The target is a TusA family sulfurtransferase from Sedimentibacter.

Target sequence: MNTVDTCGMSCPQPVLMTKKSLIENPEGIDIIVDNNVAKGNVQRFLKNAGYNAAIIEKGDVTVIEARK

Starting minibinder: SVEAALRRLISYALGPYDLDEDEIKEIRDLLAYVRREAKGSARQRRLADIFSKGLDLVLRARETGDAAATEAEHDKLRAEFLDEYEKFLEEQQ

Predicted starting complex, target first:
């Protein structure tokens, strides 16, 4: 399973990094985000791209598990 | 700059669509600015055109209360904007 770490990145990089990784791994990926704006933007992108997103809170970061 | 205006527009495109009147005004000002300053760039004009279509759909759905008929088209426009924005960034390198 490929994981994309977007911590420290500002908009639009978390979404662009997610999009790029999904092209290479269309079956799904995990995305690490460190803020609520990135979390919402990535979730919105994943929904529009046809993925389900499971949210796992891990203290200072959130892991978004993107699966078809 | 046009780059800064486009960056602000992409943040709106990726964000929630419950825009208030101040946000709508800012988007319109940003789009007018980009169109004025595109300097013959087809890329920058396409970015403004795609975003404008998305804004029109959001505003129409808001006036009619019929979001379901426009959701698929809006999602398509968002994807087109994102693809076009990535090409813009590649040109800046």
């Amino acid at each position: 399973m490929n994981t994309v770490d977007t911590c420290g990145m500002s908009c639009p990089q978390p979404v662009l990094m997610t999009k790029k990784s999904l092209i290479e791994n269309p079956e799904g990926i995990d995305i690490i985000v460190d803020n609520n704006v990135a979390k919402g933007n990535v979730q919105r992108f994943l929904k529009n791209a046809g993925y389900n997103a499971a949210i796992i809170e891990k203290g200072d970061v959130t892991v978004i598990e993107a699966r078809k | 700059s046009v780059e800064a205006a486009l960056r602000r527009l992409i943040s709106y495109a990726l964000g929630p669509y419950d825009l208030d009147e101040d946000e709508i005004k800012e988007i319109r000002d940003l789009l007018a600015y980009v169109r004025r300053e595109a300097k013959g760039s087809a890329r920058q004009r396409r970015l403004a055109d795609i975003f404008s279509k998305g804004l029109d759909l959001v505003l129409r759905a808001r006036e009619t209360g019929d979001a379901a008929a426009t959701e698929a088209e809006h999602d398509k426009l968002r994807a087109e904007f994102l693809d076009e924005y990535e090409k813009f960034l590649e040109e800046q390198q």

All structures and outcomes here are computed predictions, and none has been tested experimentally.

## Variant 1: S11L

Predicted binding deteriorates sharply after S11L in the binder's helix 1. The serine only grazes target C11, yet with leucine the binder cannot be placed reliably. There may be too little room here for a bulky side chain, and the starting design stays the baseline.

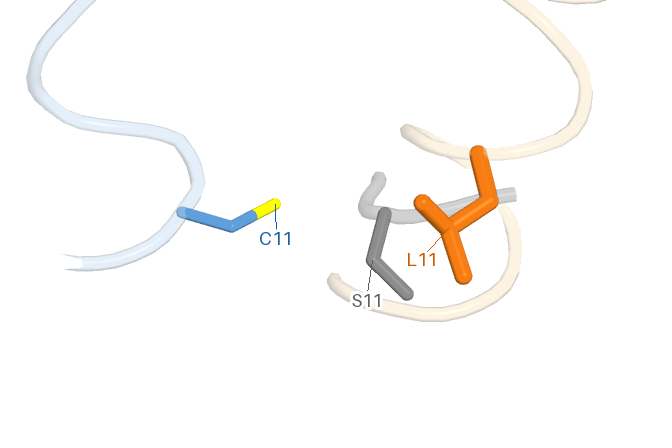
S11L beside target C11, with the old side chain gray, the new one orange and target residues blue. Throughout, dashed lines are the polar contacts of just the one model drawn; the text counts only contacts that most of the models share.

## Variant 2: L14E

L14E versus the baseline is a large predicted advantage to the baseline. This helix 1 leucine rests against target P12, V15 and N41, and its backbone hydrogen-bonds to target R44. Glutamate yields no dependable complex, probably because burying a charge against proline and valine is costly.

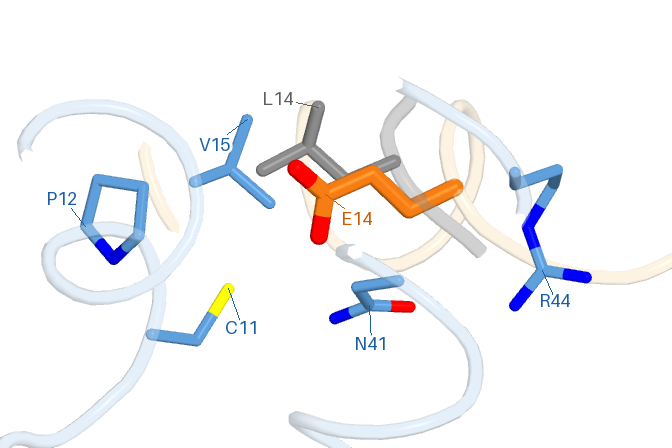
L14E overlaid on the baseline pose, with target C11, P12, V15, N41 and R44.

## Variant 3: R78W

The computed effect of R78W, in helix 4, is a large reduction in binding. The arginine brushes target R44 and N48, while tryptophan leaves the docking uncertain. A rigid ring may suit these polar neighbors poorly.

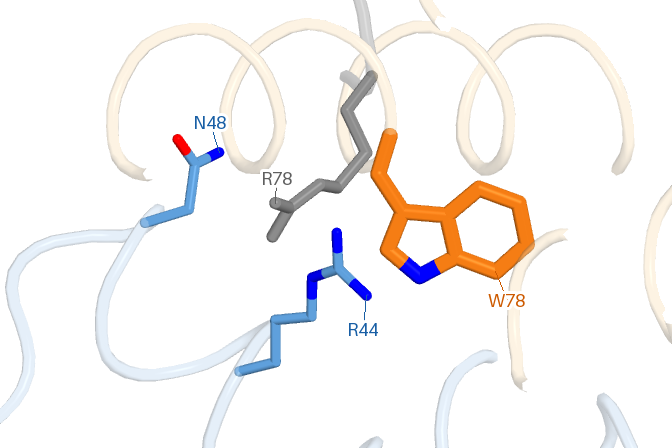
R78W with target R44 and N48.

## Variant 4: I10T and E86D

Honestly, I10T with E86D looks like a big step backward in the predictions. I10 in helix 1 meets target P12, while E86 in helix 4 lies against target L16 and K19 and forms a salt bridge with the lysine. The variant has no reliable placement. Both substitutions shorten a contacting side chain, so either could be responsible.

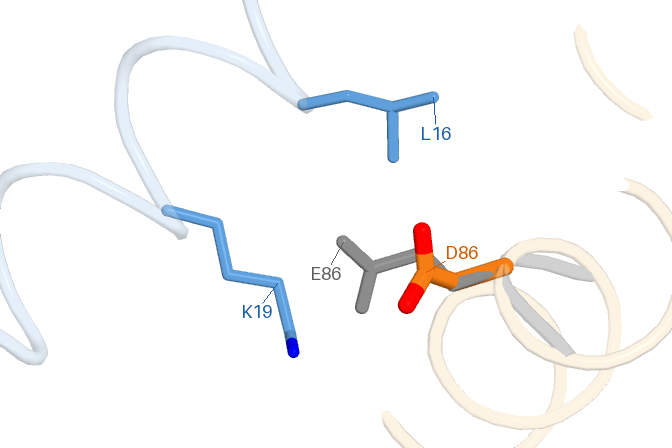
E86D overlaid on the baseline pose, with target L16 and K19.

## Variant 5: L89E

Introducing L89E near the end of helix 4 greatly lowers predicted affinity. The leucine only skims target Q13 and L16, but glutamate gives no trustworthy complex. Such light contacts do not readily explain so large a loss.

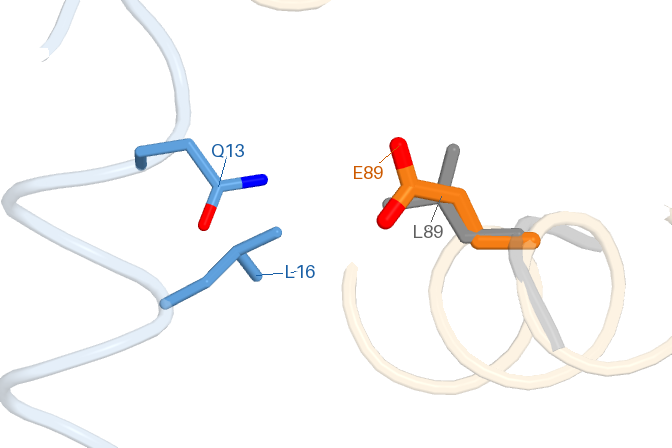
L89E overlaid on the baseline pose, with target Q13 and L16.

## Variant 6: H74Y and A79M

Modelled binding improves greatly after H74Y and A79M, both in helix 4, and the pair joins the baseline. Position 74 has no consistent target contact before or after. A79 has none either, but methionine reaches target F45, N48 and A49. Binder D75 and R78 also gain hydrogen bonds to target N48, while binder L82 loses contact with target L16. A longer nonpolar side chain covering F45 is a plausible explanation, though neither substitution is tested alone.

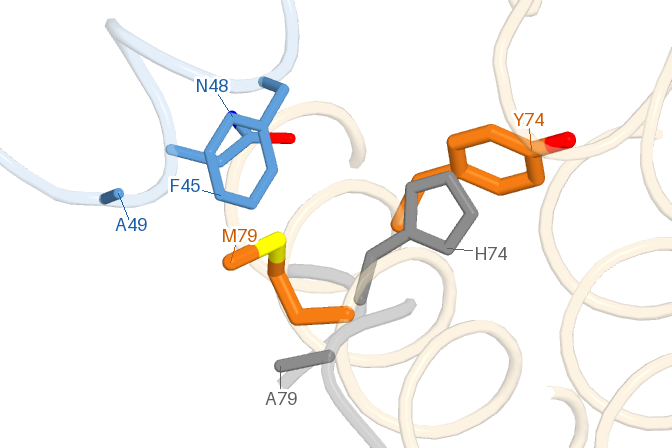
A79M and H74Y with target F45, N48 and A49.

## Variant 7: M79N

Comparing M79N with the new baseline, predicted binding strongly favors the baseline. Asparagine trades methionine's fit against target F45, N48 and A49 for glancing contact with K19 and F45, and is probably too short and polar for the patch. Binder R78 loses its hydrogen bond to target N48, and binder E86 no longer rests against target K19. Gains from binder Y17 to target N48 and from binder L82 to target L16 do not compensate.

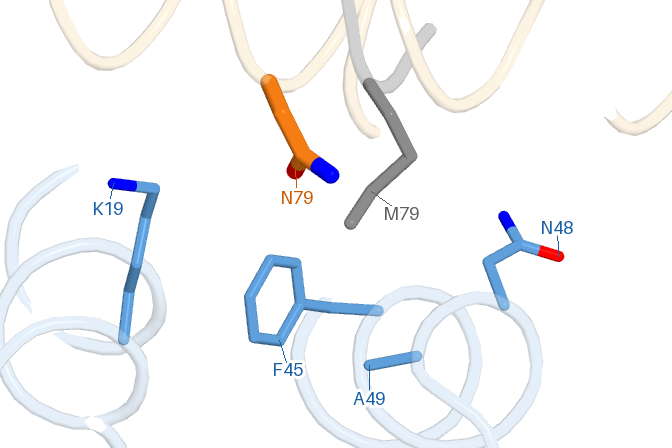
M79N with target K19, F45, N48 and A49.

## Variant 8: M79Q

The effect of M79Q on predicted binding is a steep reduction. Glutamine is about as long as methionine, yet no convincing complex emerges. This suggests that the patch around target F45 needs nonpolar character as well as reach.

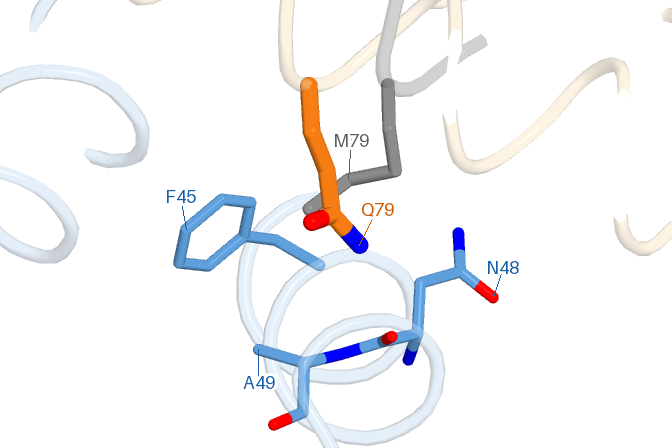
M79Q with target F45, N48 and A49.

## Variant 9: G15D and M79D

The G15D and M79D variant looks like a major predicted setback. G15, in the loop after helix 1, sits at the fringe of target N41 and R44, and the variant's docking is unresolved. A charge replacing methionine beside target F45 could suffice to explain this, although losing glycine's backbone freedom may contribute.

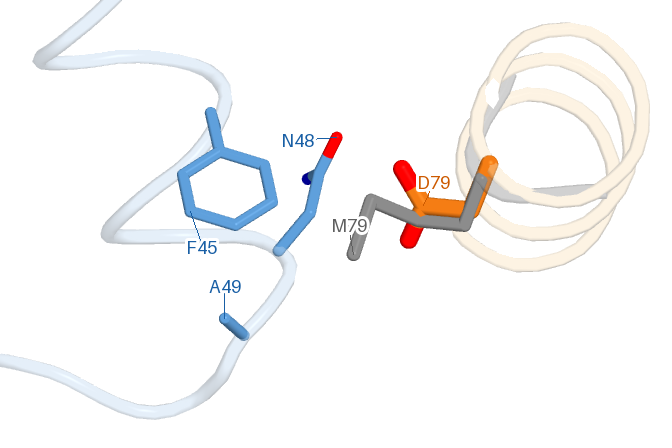
M79D overlaid on the baseline pose, with target F45, N48 and A49.

## Variant 10: P16E

Putting P16E into the same loop lowers expected affinity. Glutamate keeps proline's contact with target R44 and adds a salt bridge to it, so the contacts do not explain the loss. Perhaps proline's stiffening of the loop is worth more than the ion pair.

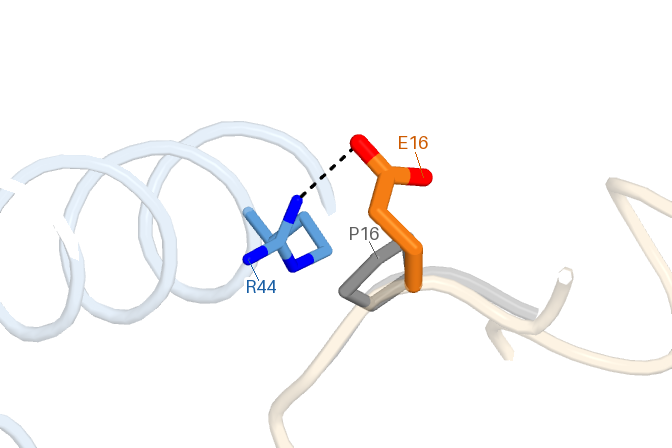
P16E with target R44.

## Variant 11: R78H

Computed binding deteriorates badly after R78H. In this baseline, the arginine lies along target R44 despite their shared positive charge, and hydrogen-bonds to target N48. Histidine gives no credible placement, possibly because its short side chain cannot serve both roles.

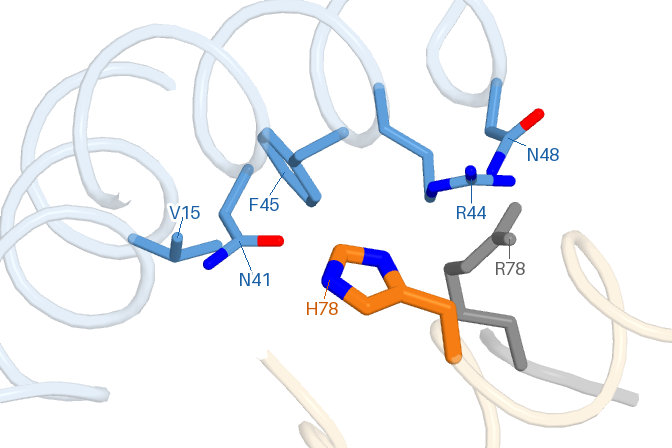
R78H with target V15, N41, R44, F45 and N48.

## Variant 12: R78E

R78E against the baseline goes to the baseline by a wide predicted margin. Reversing the charge could in principle attract target R44, but the complex becomes uncertain. Arginine's shape and its hydrogen bond to target N48 seem to outweigh any repulsion.

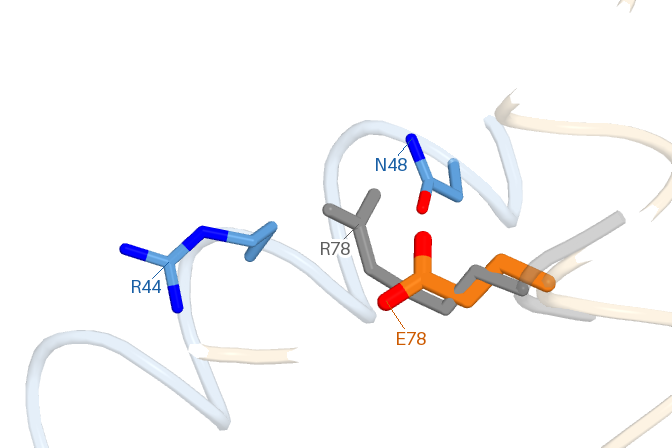
R78E overlaid on the baseline pose, with target R44 and N48.

## Variant 13: R78S and M79S

The joint effect of R78S and M79S is a large drop in modelled binding. The original residues span target R44, F45, N48 and A49, and the variant finds no dependable position. Serines probably cannot reach that surface, though their separate effects are unknown.

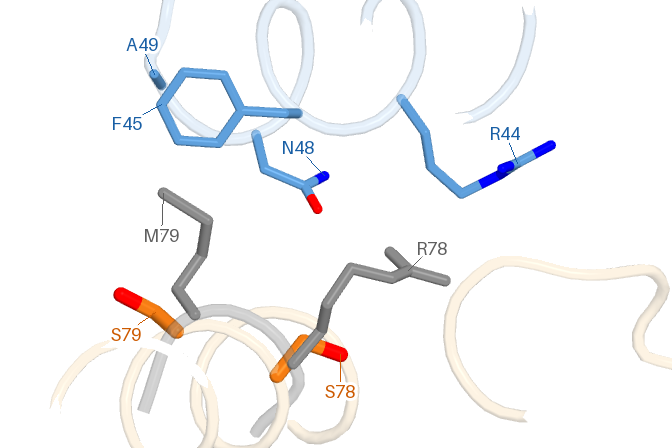
M79S and R78S overlaid on the baseline pose, with target R44, F45, N48 and A49.

## Variant 14: R78Q

Frankly, R78Q looks like a long step backward for predicted binding. Glutamine keeps the hydrogen bond to target N48 but gives up the contact with target R44. Binder M79 also loses target N48 and A49, and binder E86 stops resting against target K19. As with M79N, binder Y17 gains a hydrogen bond to target N48 and binder L82 regains target L16. Apparently, hydrogen bonding alone cannot replace arginine.

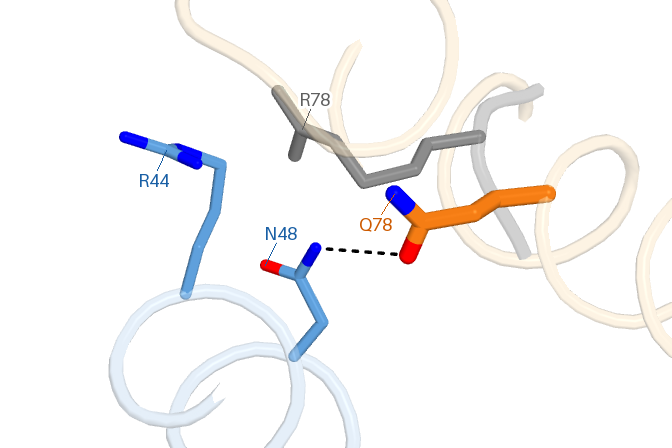
R78Q with target R44 and N48.

## Variant 15: R62K

Introducing R62K into helix 3 raises predicted affinity, and it is carried forward with H74Y and A79M. The substitution preserves the positive charge, and neither residue consistently touches the target, so the contacts leave this gain unexplained.

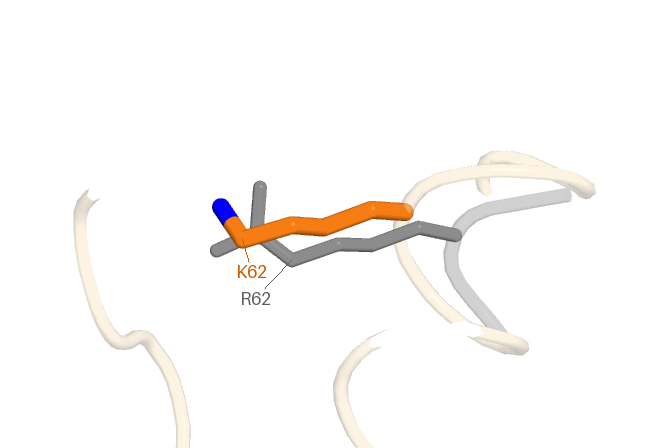
R62K, with no target residue near enough to draw.

## Variant 16: S11A and M79Q

Expected binding falls far below the updated baseline after S11A and M79Q. S11 now sits against target C11, and M79 against target F45, N48 and A49; the variant cannot be docked with confidence. M79Q was already very damaging alone, so this says little about alanine at position 11.

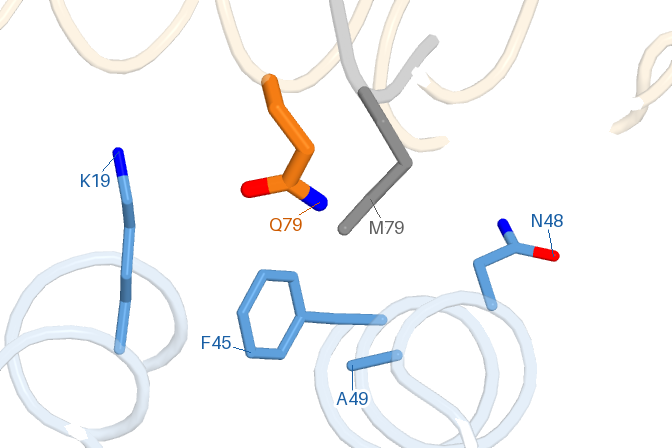
M79Q with target K19, F45, N48 and A49.

## Variant 17: L57A

L57A versus the baseline is a predicted advantage to the variant, which becomes the baseline. This helix 3 position makes no lasting target contact with either residue. Elsewhere, binder E71 gains a salt bridge with target K47, while binder M79 loses target A49. The smaller side chain may let the helices settle differently.

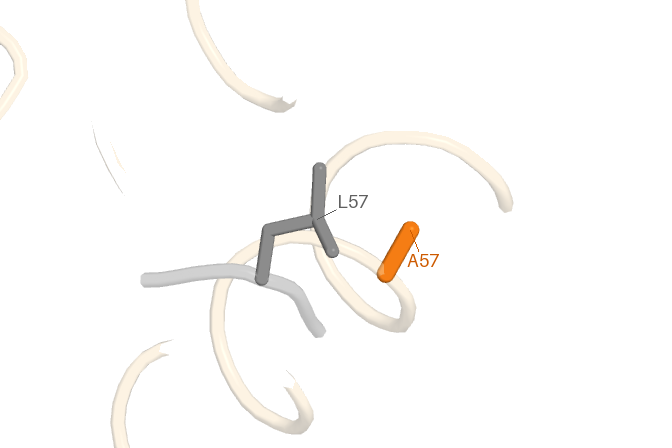
L57A, with no target residue near enough to draw.

## Variant 18: E86K

Judged against that baseline, E86K causes a large reduction in computed binding. The glutamate contacts target L16 and pairs with target K19, whereas lysine leaves no reliable complex. Turning that attraction into repulsion is the likely cause.

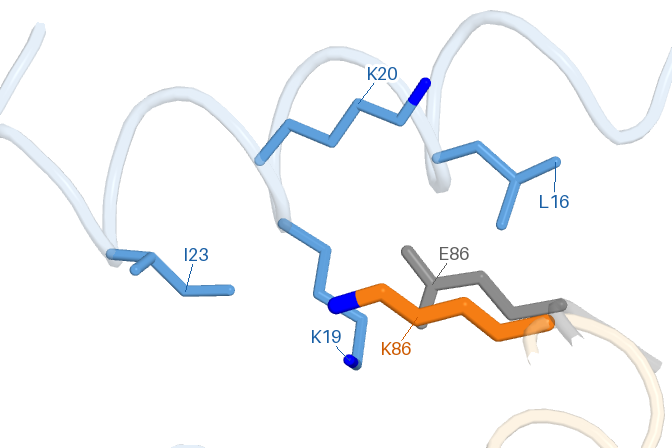
E86K overlaid on the baseline pose, with target L16, K19, K20 and I23.

## Variant 19: Y85R

Y85R, in helix 4, looks like a severe setback in the predictions. The tyrosine lies against target P12, and with arginine the binder's placement is doubtful. Aromatic rings stack well on proline, which a flexible, charged side chain probably cannot match.

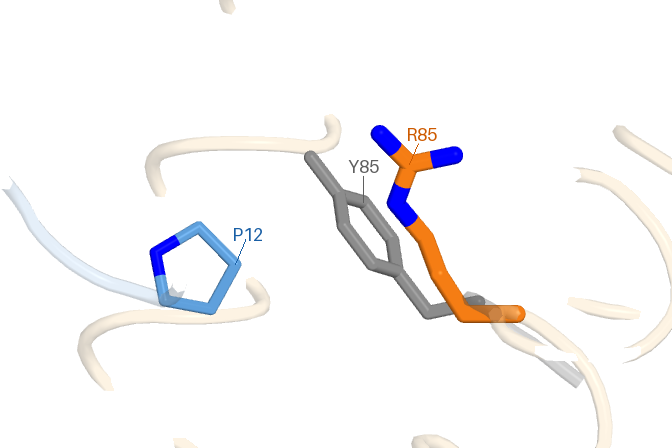
Y85R overlaid on the baseline pose, with target P12.

## The final design and what the target wants

The best design is variant 17, carrying L57A, R62K, H74Y and A79M. It is predicted to bind far better than the start, with a confidently modelled interface.

Final sequence: SVEAALRRLISYALGPYDLDEDEIKEIRDLLAYVRREAKGSARQRRLADIFSKGLDAVLRAKETGDAAATEAEYDKLRMEFLDEYEKFLEEQQ

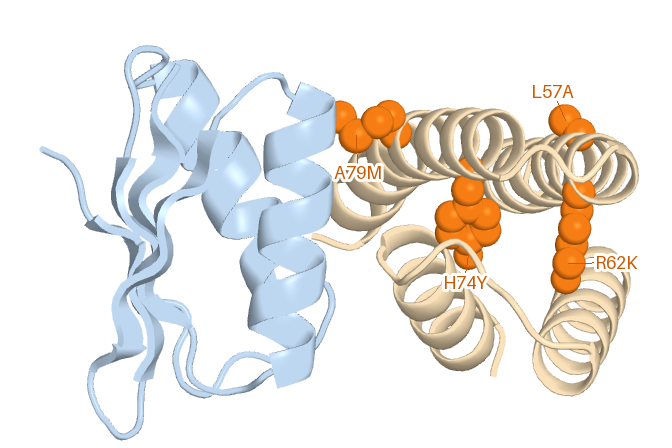
The final complex, with the target pale blue, the binder pale orange and side chains that differ from the start as orange spheres.

The predictions favor a nonpolar center built from binder helices 1 and 4. Aliphatic I10 and L14 and aromatic Y85 gather around target P12, while binder L82 covers target V15, L16, K19 and F45. Binder position 79 does best with methionine, long and nonpolar, against target F45 and N48.

Around that center, they favor acidic binder residues facing target lysines: D83 and E86 toward K19, and E71 toward K47. Target N48 makes hydrogen bonds with binder D75 and R78, and arginine beats every replacement tried at 78 despite the nearby target R44. Substitutions away from the interface, in helix 3, can also help.

On the binder, the predictions argue against polar residues at 79, the tested charges at 14, 85 and 89, lysine at 86, leucine's bulk at 11, and trading the loop's P16 for glutamate, even though that adds a salt bridge.